Client: The target is a PadR family transcriptional regulator from Candidatus Bipolaricaulota, and the sequence may be only one domain of it: MRGFTHCWLLLQLARGPAHGYELLERMAADAPGTDPGYLYRTLRGFEDEGLVRSSWDTSGSGPARRIYAITDQGWDYLRAWSVHIRRTRDQLDRFLNDYAALTHGQGGENDV
The starting binder is a nanobody of 124 residues: QVQLVESGGGLVQAGGSLRLSCAASRRSSGIYGTAWFRQAPGKEREFVAKIDFFAGDTTYGDSVKGRFTISRDKGKNTVYLQMDSLKPEDTAVYYCAAGLVYSDDNGPDEYDYWGQGTQVTVSS

Backbone model:
């Protein structure tokens, strides 16, 4: 599912502001094996396009770290992606339903 | 709605160079990347190159690899195709296309918005 890595990344930020290392950890479930270099390049690209903003988080005792937050434009991108993804899912569902109907018809009423 | 306008096409001699431009509306949401396709008379539309807007990754069709370079000027919201070492077989209408979700398939069905095209003619 490498084609959706950027979608998952922005979705994680929609849940709330986060540091890059937290995002990488959260990506493990839905986009396992995400390259850290790709993640940080994508975050930079998101910021350049206005989908996220970042600032320095100095609240901890260690070095300042970047914290990223989604913008209103980032939400607009998520909405557009969600519409497209839903259409794709519906097409895939239709394919699977049609395949199931064909295999039942070919194998008779009780085929497995 | 995204509006894409190509420019920079024209007549050039073999071995020459051209730079195509694709300008996009900045009001559109969801664009992940832009690609160039080309179509010669009587042939199917052929993938030329694509660029990912966020990570910056680029991909090229085998027939243009090493001769063409796709790039993006974020300040002008414009994607370019630099075409060097042009051959008569590069003669085609060149289209830019924009996509919402990245796909590993370089087919035209993966793109949601299309420009009107610009003619490139390479004379021998």
């Amino acid at each position: 599912m490498r084609g959706f890595t950027h979608c998952w990344l922005l979705l994680q930020l929609a849940r709330g502001p986060a540091h890059g290392y937290e995002l990488l950890e959260r990506m493990a479930a839905d986009a396992p094996g995400t390259d850290p270099g790709y993640l940080y390049r994508t975050l930079r690209g998101f910021e350049d396009e206005g989908l996220v903003r970042s600032s320095w988080d100095t609240s901890g005792s260690g070095p300042a770290r970047r914290i990223y937050a989604i913008t209103d434009q980032g939400w607009d991108y998520l909405r557009a992606w969600s519409v497209h993804i839903r259409r794709t899912r519906d097409q895939l569902d239709r394919f699977l339903n049609d395949y199931a109907a064909l295999t039942h018809g070919q194998g008779g009423e009780n085929d497995v | 709605q995204v509006q894409l306008v190509e420019s920079g096409g024209g007549l050039v001699q073999a071995g020459g160079s051209l730079r195509l431009s694709c300008a996009a509306s900045r009001r559109s949401s969801g664009i992940y990347g832009t690609a160039w396709f080309r179509q010669a008379p009587g042939k199917e539309r052929e993938f030329v190159a694509k660029i990912d807007f966020f990570a910056g990754d680029t991909t090229y069709g085998d027939s243009v690899k090493g001769r063409f370079t796709i790039s993006r000027d974020k300040g002008k919201n414009t994607v370019y195709l630099q075409m060097d070492s042009l051959k008569p077989e590069d003669t085609a209408v060149y289209y830019c296309a924009a996509g919402l979700v990245y796909s590993d398939d370089n087919g035209p069905d993966e793109y949601d918005y299309w420009g009107q095209g610009t003619q490139v003619t390479v004379s021998s």
Where does the binder sit?

Consultant: Nothing here has been measured: the structures and every binding effect are computed predictions. Numbering simply runs along each chain. The modelled site combines target helices, including H6, R41, F46, Y77, W81 and H84, with loop residues R2, G3, F4 and L51. In the binder's CDR2, F54 fills a pocket lined by the target's T42, G45, F46, E49, L51, Y77 and W81, while D57 forms a salt bridge with the target's R41. Framework residues R72 and K74 pair with the target's acidic E49 and D48. CDR1 lies near the target's H6, Y77 and W81, and CDR3 lies along its F4 and H84.

Client: The first step is Y32→N in CDR1. The tyrosine packs against the target's H6. What does the smaller side chain do?

Consultant: The modelled interaction gets much stronger, so N32 is carried forward. It still packs on the target's H6 and adds a hydrogen bond to it, while the binder's D52 gains one to the target's Y38. V101 gives up its contacts with F4 and H84. A compact, polar amide probably suits the histidine better than a bulky ring.

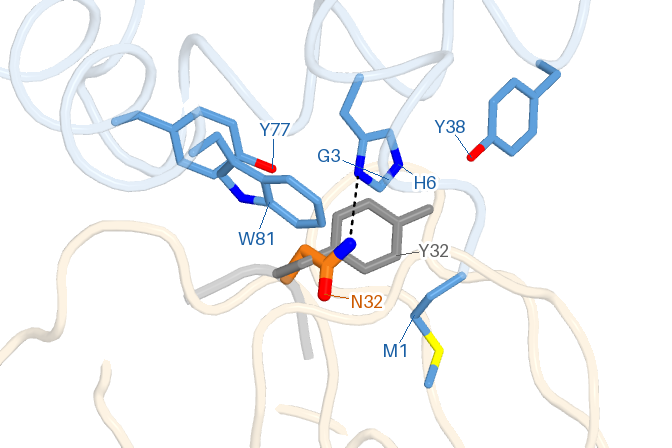
Y32→N in the binder, shown with the target's M1, G3, H6, Y38, Y77 and W81; the old side chain is gray, the new one orange and the target blue. Each close-up shows one of several predicted models, with close polar atoms joined by dashes; a bond that most other predictions lack is treated as absent in the text.

Client: Next is F54→L in CDR2. The phenylalanine touches the target's H6, T42, G45, F46, E49, L51 and Y77. Can another hydrophobic residue fill that pocket?

Consultant: The substitution is predicted to destabilize the complex severely, and F54 stays. The model no longer places the binder reliably, so no new contacts can be read. Leucine is hydrophobic but lacks the flat aromatic ring, which probably matters beside the target's F46 and Y77.

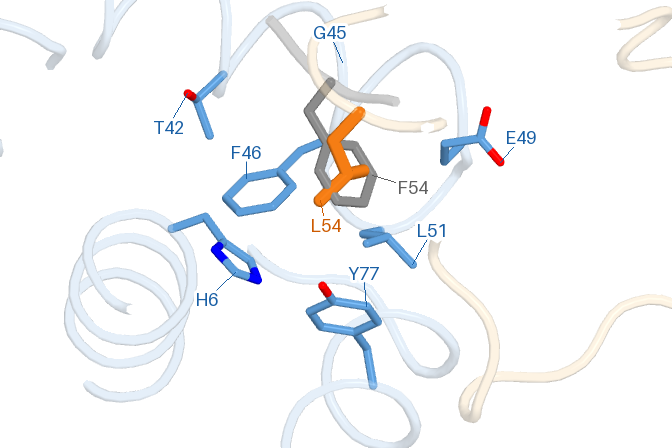
F54→L in the binder, with the target's H6, T42, G45, F46, E49, L51 and Y77.

Client: What about F54→Y, which keeps a ring in the same pocket, against the same seven target residues?

Consultant: Computed binding goes down, though less drastically than with leucine, so the phenylalanine remains. Y54 touches all seven of those target residues, so the contact list doesn't explain the loss. The likely difference is the added hydroxyl, a polar group in a mostly hydrophobic pocket.

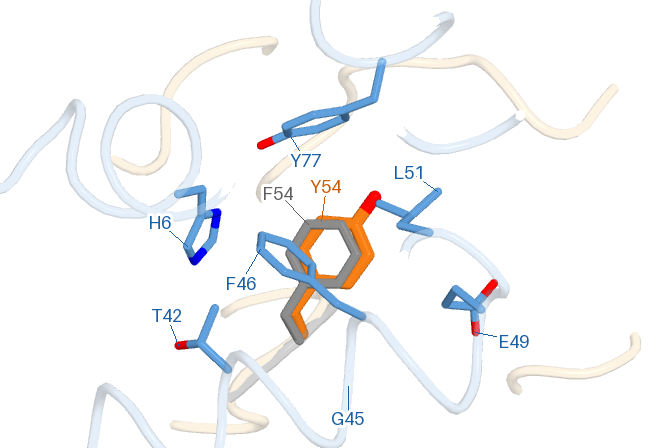
F54→Y in the binder, with the target's H6, T42, G45, F46, E49, L51 and Y77.

Client: The next step moves to CDR3 with Y102→Q. The tyrosine packs on the target's F4, W81 and H84 and hydrogen-bonds to its T88, and its backbone pairs with that of G3. What follows?

Consultant: Computed binding hardly moves, and the best design so far keeps Y102. Q102 retains only the packing on the target's F4. Elsewhere, the binder's R27 gains a salt bridge with the target's E49, and D57 packs on Y38. Those gains may offset the lost tyrosine contacts.

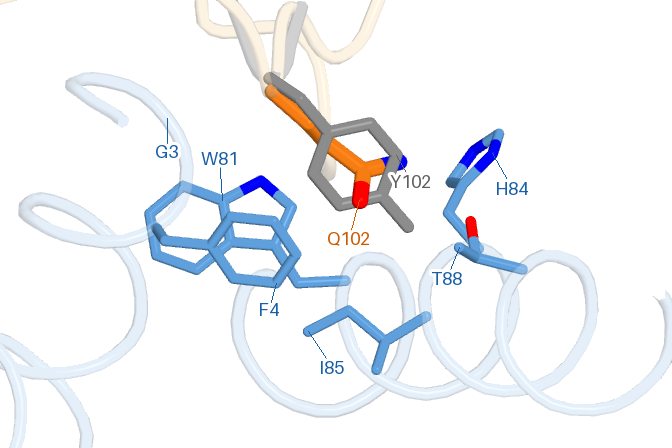
Y102→Q in the binder, with the target's G3, F4, W81, H84, I85 and T88.

Client: Now two CDR2 substitutions together: F54→L and D57→E. F54 fills the pocket described earlier, and D57 holds its salt bridge with the target's R41.

Consultant: The pair is predicted to destabilize the complex badly and is not kept. Again the binder has no dependable placement, so neither new side chain can be assigned contacts. F54→L alone already had an effect of this kind; what D57→E contributes can't be separated.

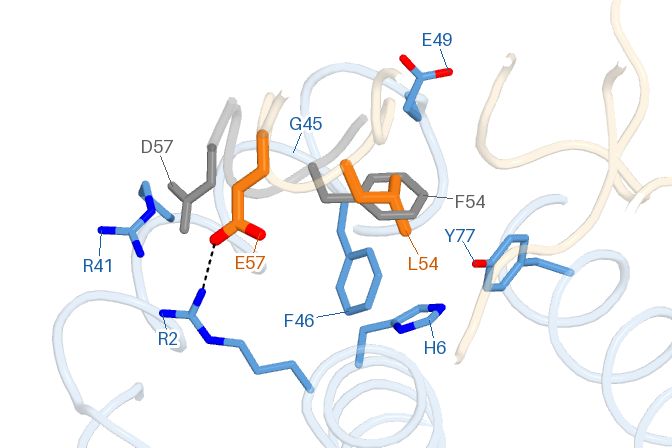
F54→L and D57→E in the binder, with the target's R2, H6, R41, G45, F46, E49 and Y77.

Client: In CDR3, L100→P replaces a leucine that packs on the target's W81 and H84 and hydrogen-bonds to H84 through its backbone. Does proline work there?

Consultant: The modelled interaction is essentially unchanged, so L100 stays. P100 still packs on the target's W81 and H84 but loses the backbone hydrogen bond. The binder's R27 gains a salt bridge with the target's E49. Keeping a nonpolar side chain against W81 and H84 may be what preserves binding.

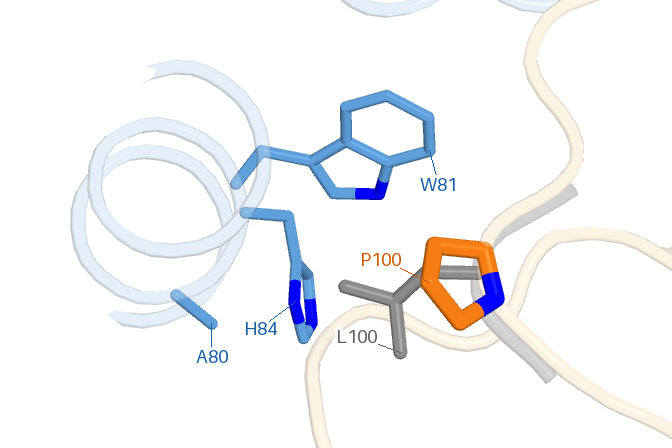
L100→P in the binder, with the target's A80, W81 and H84.

Client: K50→F is next, in CDR2. The lysine has no lasting contact with the target. Does an aromatic ring find one?

Consultant: It does, but computed binding stays level and K50 is retained. F50 packs on the target's R2, and the binder's D57 gains packing on Y38, while K74 loses its packing on D48. One added contact at the edge seems to count for little.

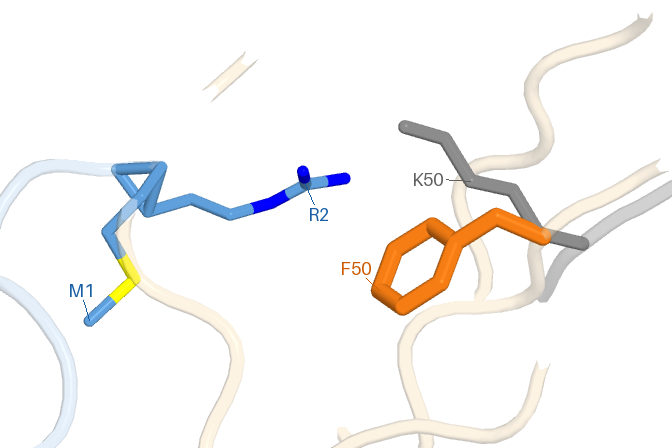
K50→F in the binder, with the target's M1 and R2.

Client: Back to the CDR2 pocket with F54→E, which puts a charged side chain where the phenylalanine meets H6, T42, G45, F46, E49, L51 and Y77 of the target.

Consultant: The modelled interaction gets far weaker, and F54 stays. The model can't settle on a placement for the binder. A negative charge probably fits poorly among hydrophobic residues, and next to the target's own acidic E49.

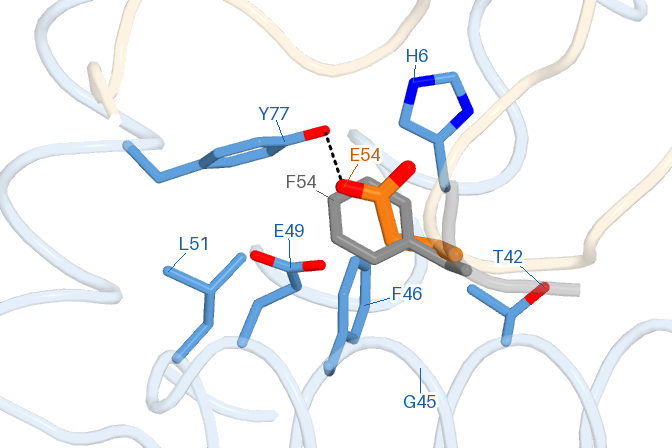
F54→E in the binder, with the target's H6, T42, G45, F46, E49, L51 and Y77.

Client: Y111→V, late in CDR3, alters a tyrosine that makes no lasting contact with the target. Does it matter?

Consultant: It matters a great deal: computed binding drops sharply, and Y111 is kept. V111 makes no lasting contact either, so the interface offers no explanation. The tyrosine may help hold the CDR3 loop in shape, but the contacts can't confirm that.

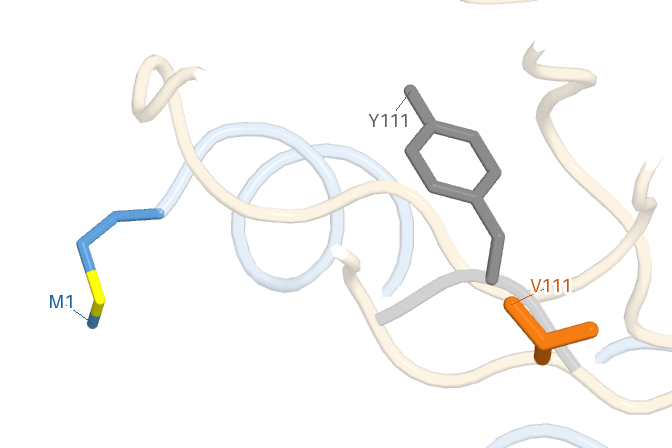
Y111→V in the binder, with the target's M1.

Client: Another CDR3 pair: S103→M and D104→I. S103 only grazes the target's M1, and D104 makes slight contact with M1 and R2.

Consultant: Together they are predicted to destabilize the complex, and neither is kept. M103 has no lasting contact, while I104 packs on the target's G3. The pair removes an acidic side chain close to the positively charged R2, a plausible cost, though the two effects can't be told apart.

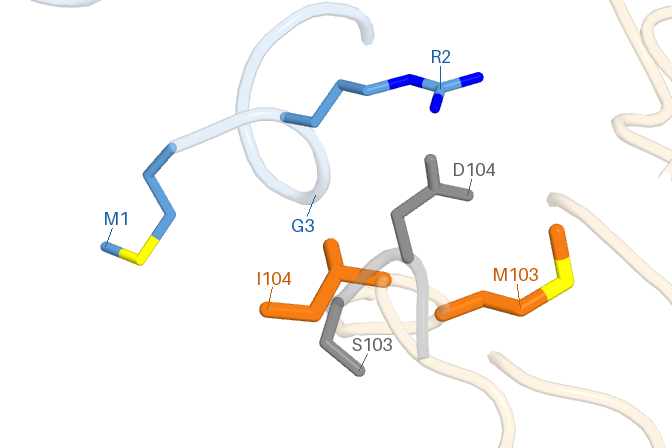
S103→M and D104→I in the binder, with the target's M1, R2 and G3.

Client: L100→S puts a small polar residue where the leucine packs on the target's W81 and H84 and its backbone bonds to H84. What happens?

Consultant: Computed binding goes down, so the leucine remains. S100 touches only the target's H84, and the binder's D52 loses its hydrogen bond to Y38. Proline held level here, which suggests that nonpolar bulk against W81 is what serine lacks.

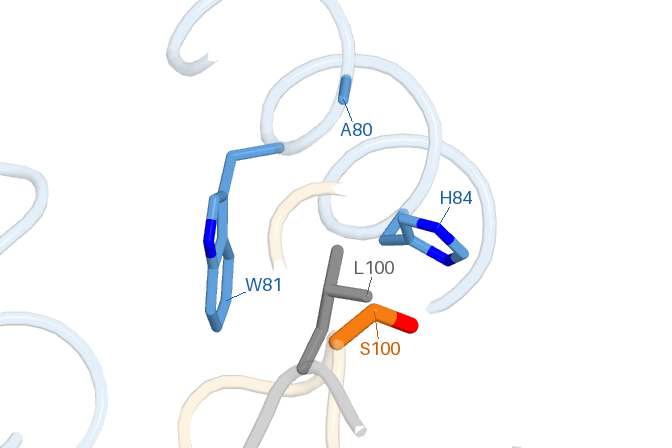
L100→S in the binder, with the target's A80, W81 and H84.

Client: The next step pairs V101→R with E110→Y, both in CDR3. V101 makes only light contact with the target's G3 and W81, and E110 makes none that lasts.

Consultant: The modelled interaction gets stronger, and both substitutions are carried forward. R101 hydrogen-bonds to the backbone of the target's R2 and packs on G3 and F4; Y110 still has no lasting contact. The binder also settles differently, with L100 now reaching the target's F4. The long, polar arginine probably helps, but the credit can't be divided between the two.

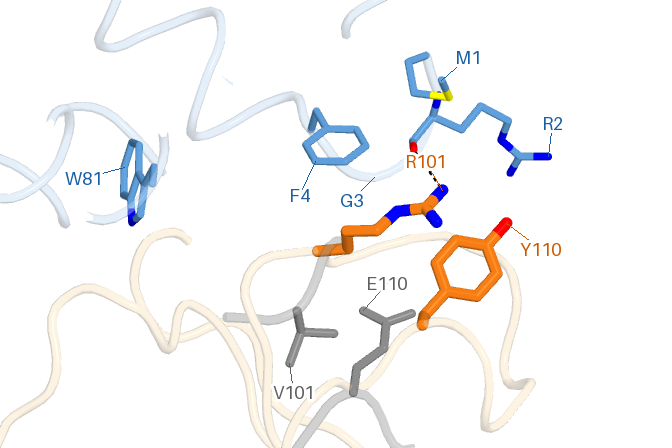
V101→R and E110→Y in the binder, with the target's M1, R2, G3, F4 and W81.

Client: N32→D in CDR1 trades an amide for an acid of nearly the same size. N32 now packs on the target's H6 and W81.

Consultant: This is predicted to destabilize the complex strongly, and N32 stays. D32 hydrogen-bonds to the target's H6 and packs on it, but W81 is lost, as are the binder D52's contacts with H6 and Y38. The main chemical change is a negative charge, which this spot seems to tolerate poorly.

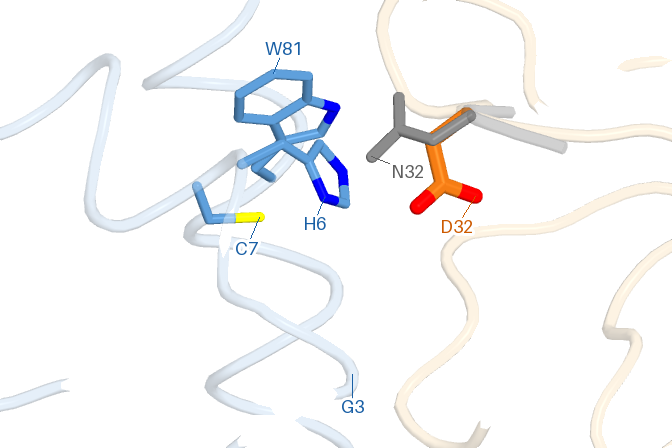
N32→D in the binder, with the target's G3, H6, C7 and W81.

Client: Y102→H returns to a CDR3 tyrosine that packs on the target's H6 and pairs backbone to backbone with G3. Is histidine a fair replacement?

Consultant: The modelled interaction gets weaker, and Y102 is kept. H102 keeps the backbone pairing and packs on the target's G3 instead of H6. Nearby, N32 loses the target's W81, and D52 loses H6 and Y38. Since glutamine was tolerated here earlier, those neighboring losses may matter more than the missing tyrosine itself.

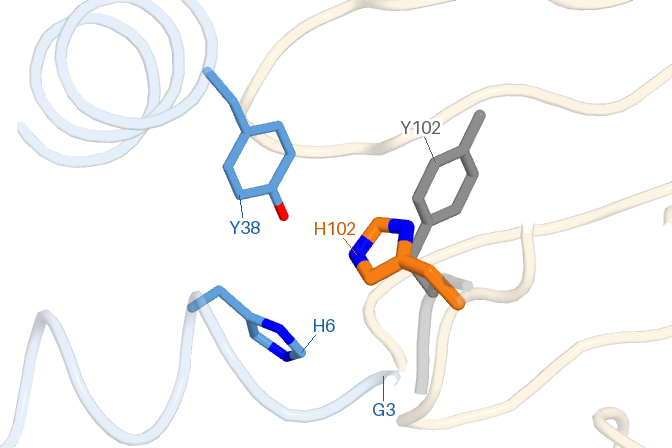
Y102→H in the binder, with the target's G3, H6 and Y38.

Client: S29→R in CDR1 swaps a small serine for a long, positively charged residue. S29 packs on the target's Y77, and its backbone bonds to W81.

Consultant: Computed binding goes up, and R29 joins the best design so far. It keeps the backbone bond and packs on the target's D76, Y77 and A80. The binder's D105 also gains a salt bridge with R2. Greater reach, and a positive charge near acidic D76, probably favor arginine.

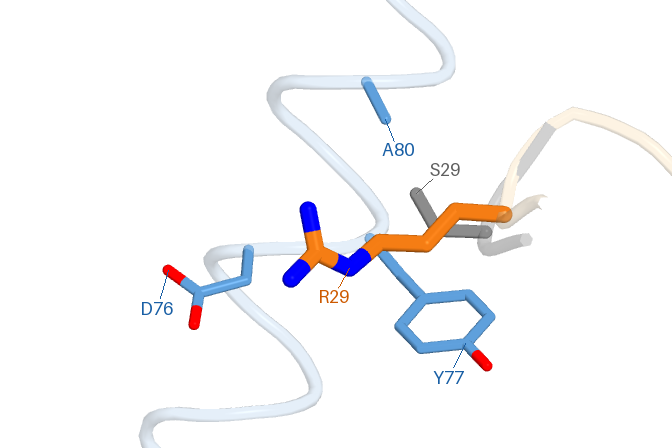
S29→R in the binder, with the target's D76, Y77 and A80.

Client: With R29 in place, N32→D comes up again. Here N32 packs on the target's W81. Does the new setting change the answer?

Consultant: No: the predicted loss is again large, and the asparagine remains. D32 bonds to and packs on the target's H6, yet D52 loses H6 and Y38, and R29 loses A80. As before, the added negative charge is the likeliest culprit.

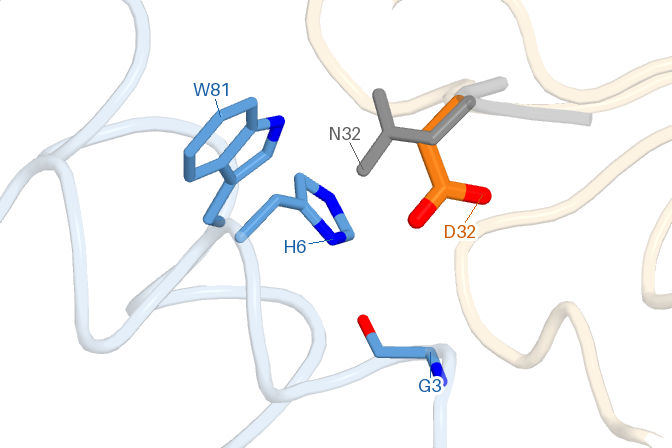
N32→D in the binder, with the target's G3, H6 and W81.

Client: Then L100→P together with R101→V. L100 now packs on the target's F4, C7, W81, H84 and I85; R101 bonds to the backbone of R2 and packs on G3 and F4.

Consultant: The pair is predicted to weaken the complex greatly, so both original residues stay. P100 keeps only W81 and H84, V101 touches only M1, and the binder shifts on the target. Valine cannot replace arginine's hydrogen bond, a likely part of the loss, but the two changes can't be separated.

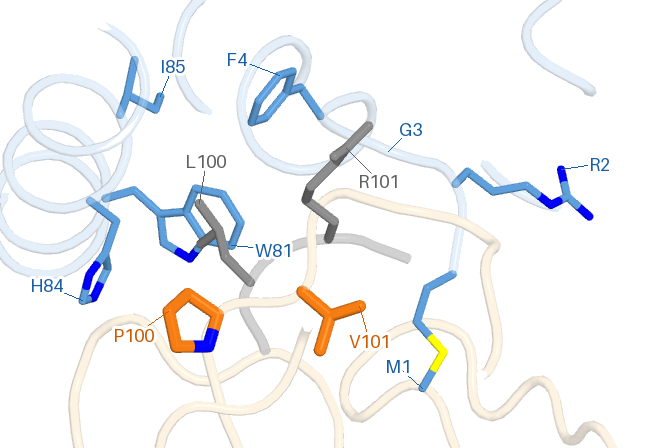
L100→P and R101→V in the binder, with the target's M1, R2, G3, F4, W81, H84 and I85.

Client: Which design stands as the overall best?

Consultant: The one carrying S29→R, Y32→N, V101→R and E110→Y, with much stronger predicted binding than the start: QVQLVESGGGLVQAGGSLRLSCAASRRSRGINGTAWFRQAPGKEREFVAKIDFFAGDTTYGDSVKGRFTISRDKGKNTVYLQMDSLKPEDTAVYYCAAGLRYSDDNGPDYYDYWGQGTQVTVSS

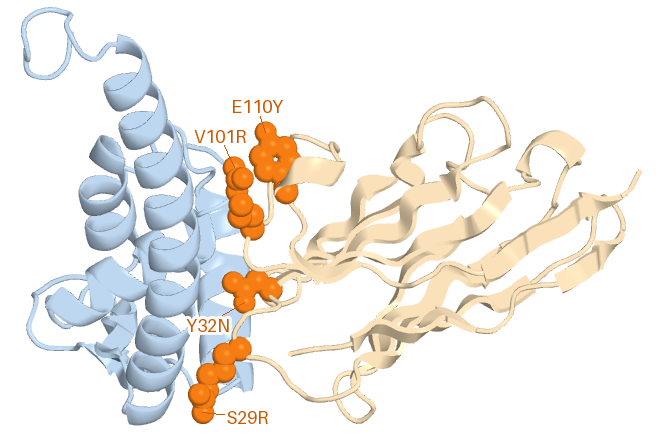
The whole final complex, with the target pale blue, the binder pale orange and the side chains that differ from the start as orange spheres.

Client: So what does this target want from a binder?

Consultant: The predictions favor phenylalanine at 54, in the pocket around the target's F46, Y77 and L51; leucine, tyrosine and glutamate are all weaker there. At 32, beside H6 and W81, they favor a small neutral amide over a bulky tyrosine and, above all, over an acid. At 29, a long, positive arginine suits the patch around D76 and Y77.

In CDR3, position 100 wants a nonpolar side chain against W81 and H84: leucine serves well, proline alone is tolerated, and serine is weaker. Arginine at 101 looks useful for reaching the backbone of R2, though it was only ever changed along with another residue. Acidic residues at 104 and 105 are modelled in salt bridges with R2, so keeping them seems sensible, if not separately tested. Position 102 accepts glutamine but not histidine, and Y111 is best left alone, for reasons the contacts don't show. Position 50 appears to matter little.

The salt bridges from D57 to R41, and from R72 and K74 to E49, match charge with charge, but no substitution tests any of them in isolation. What to avoid is clearer: polar or charged groups in the pocket at 54, a negative charge at 32, and lost nonpolar bulk at 100.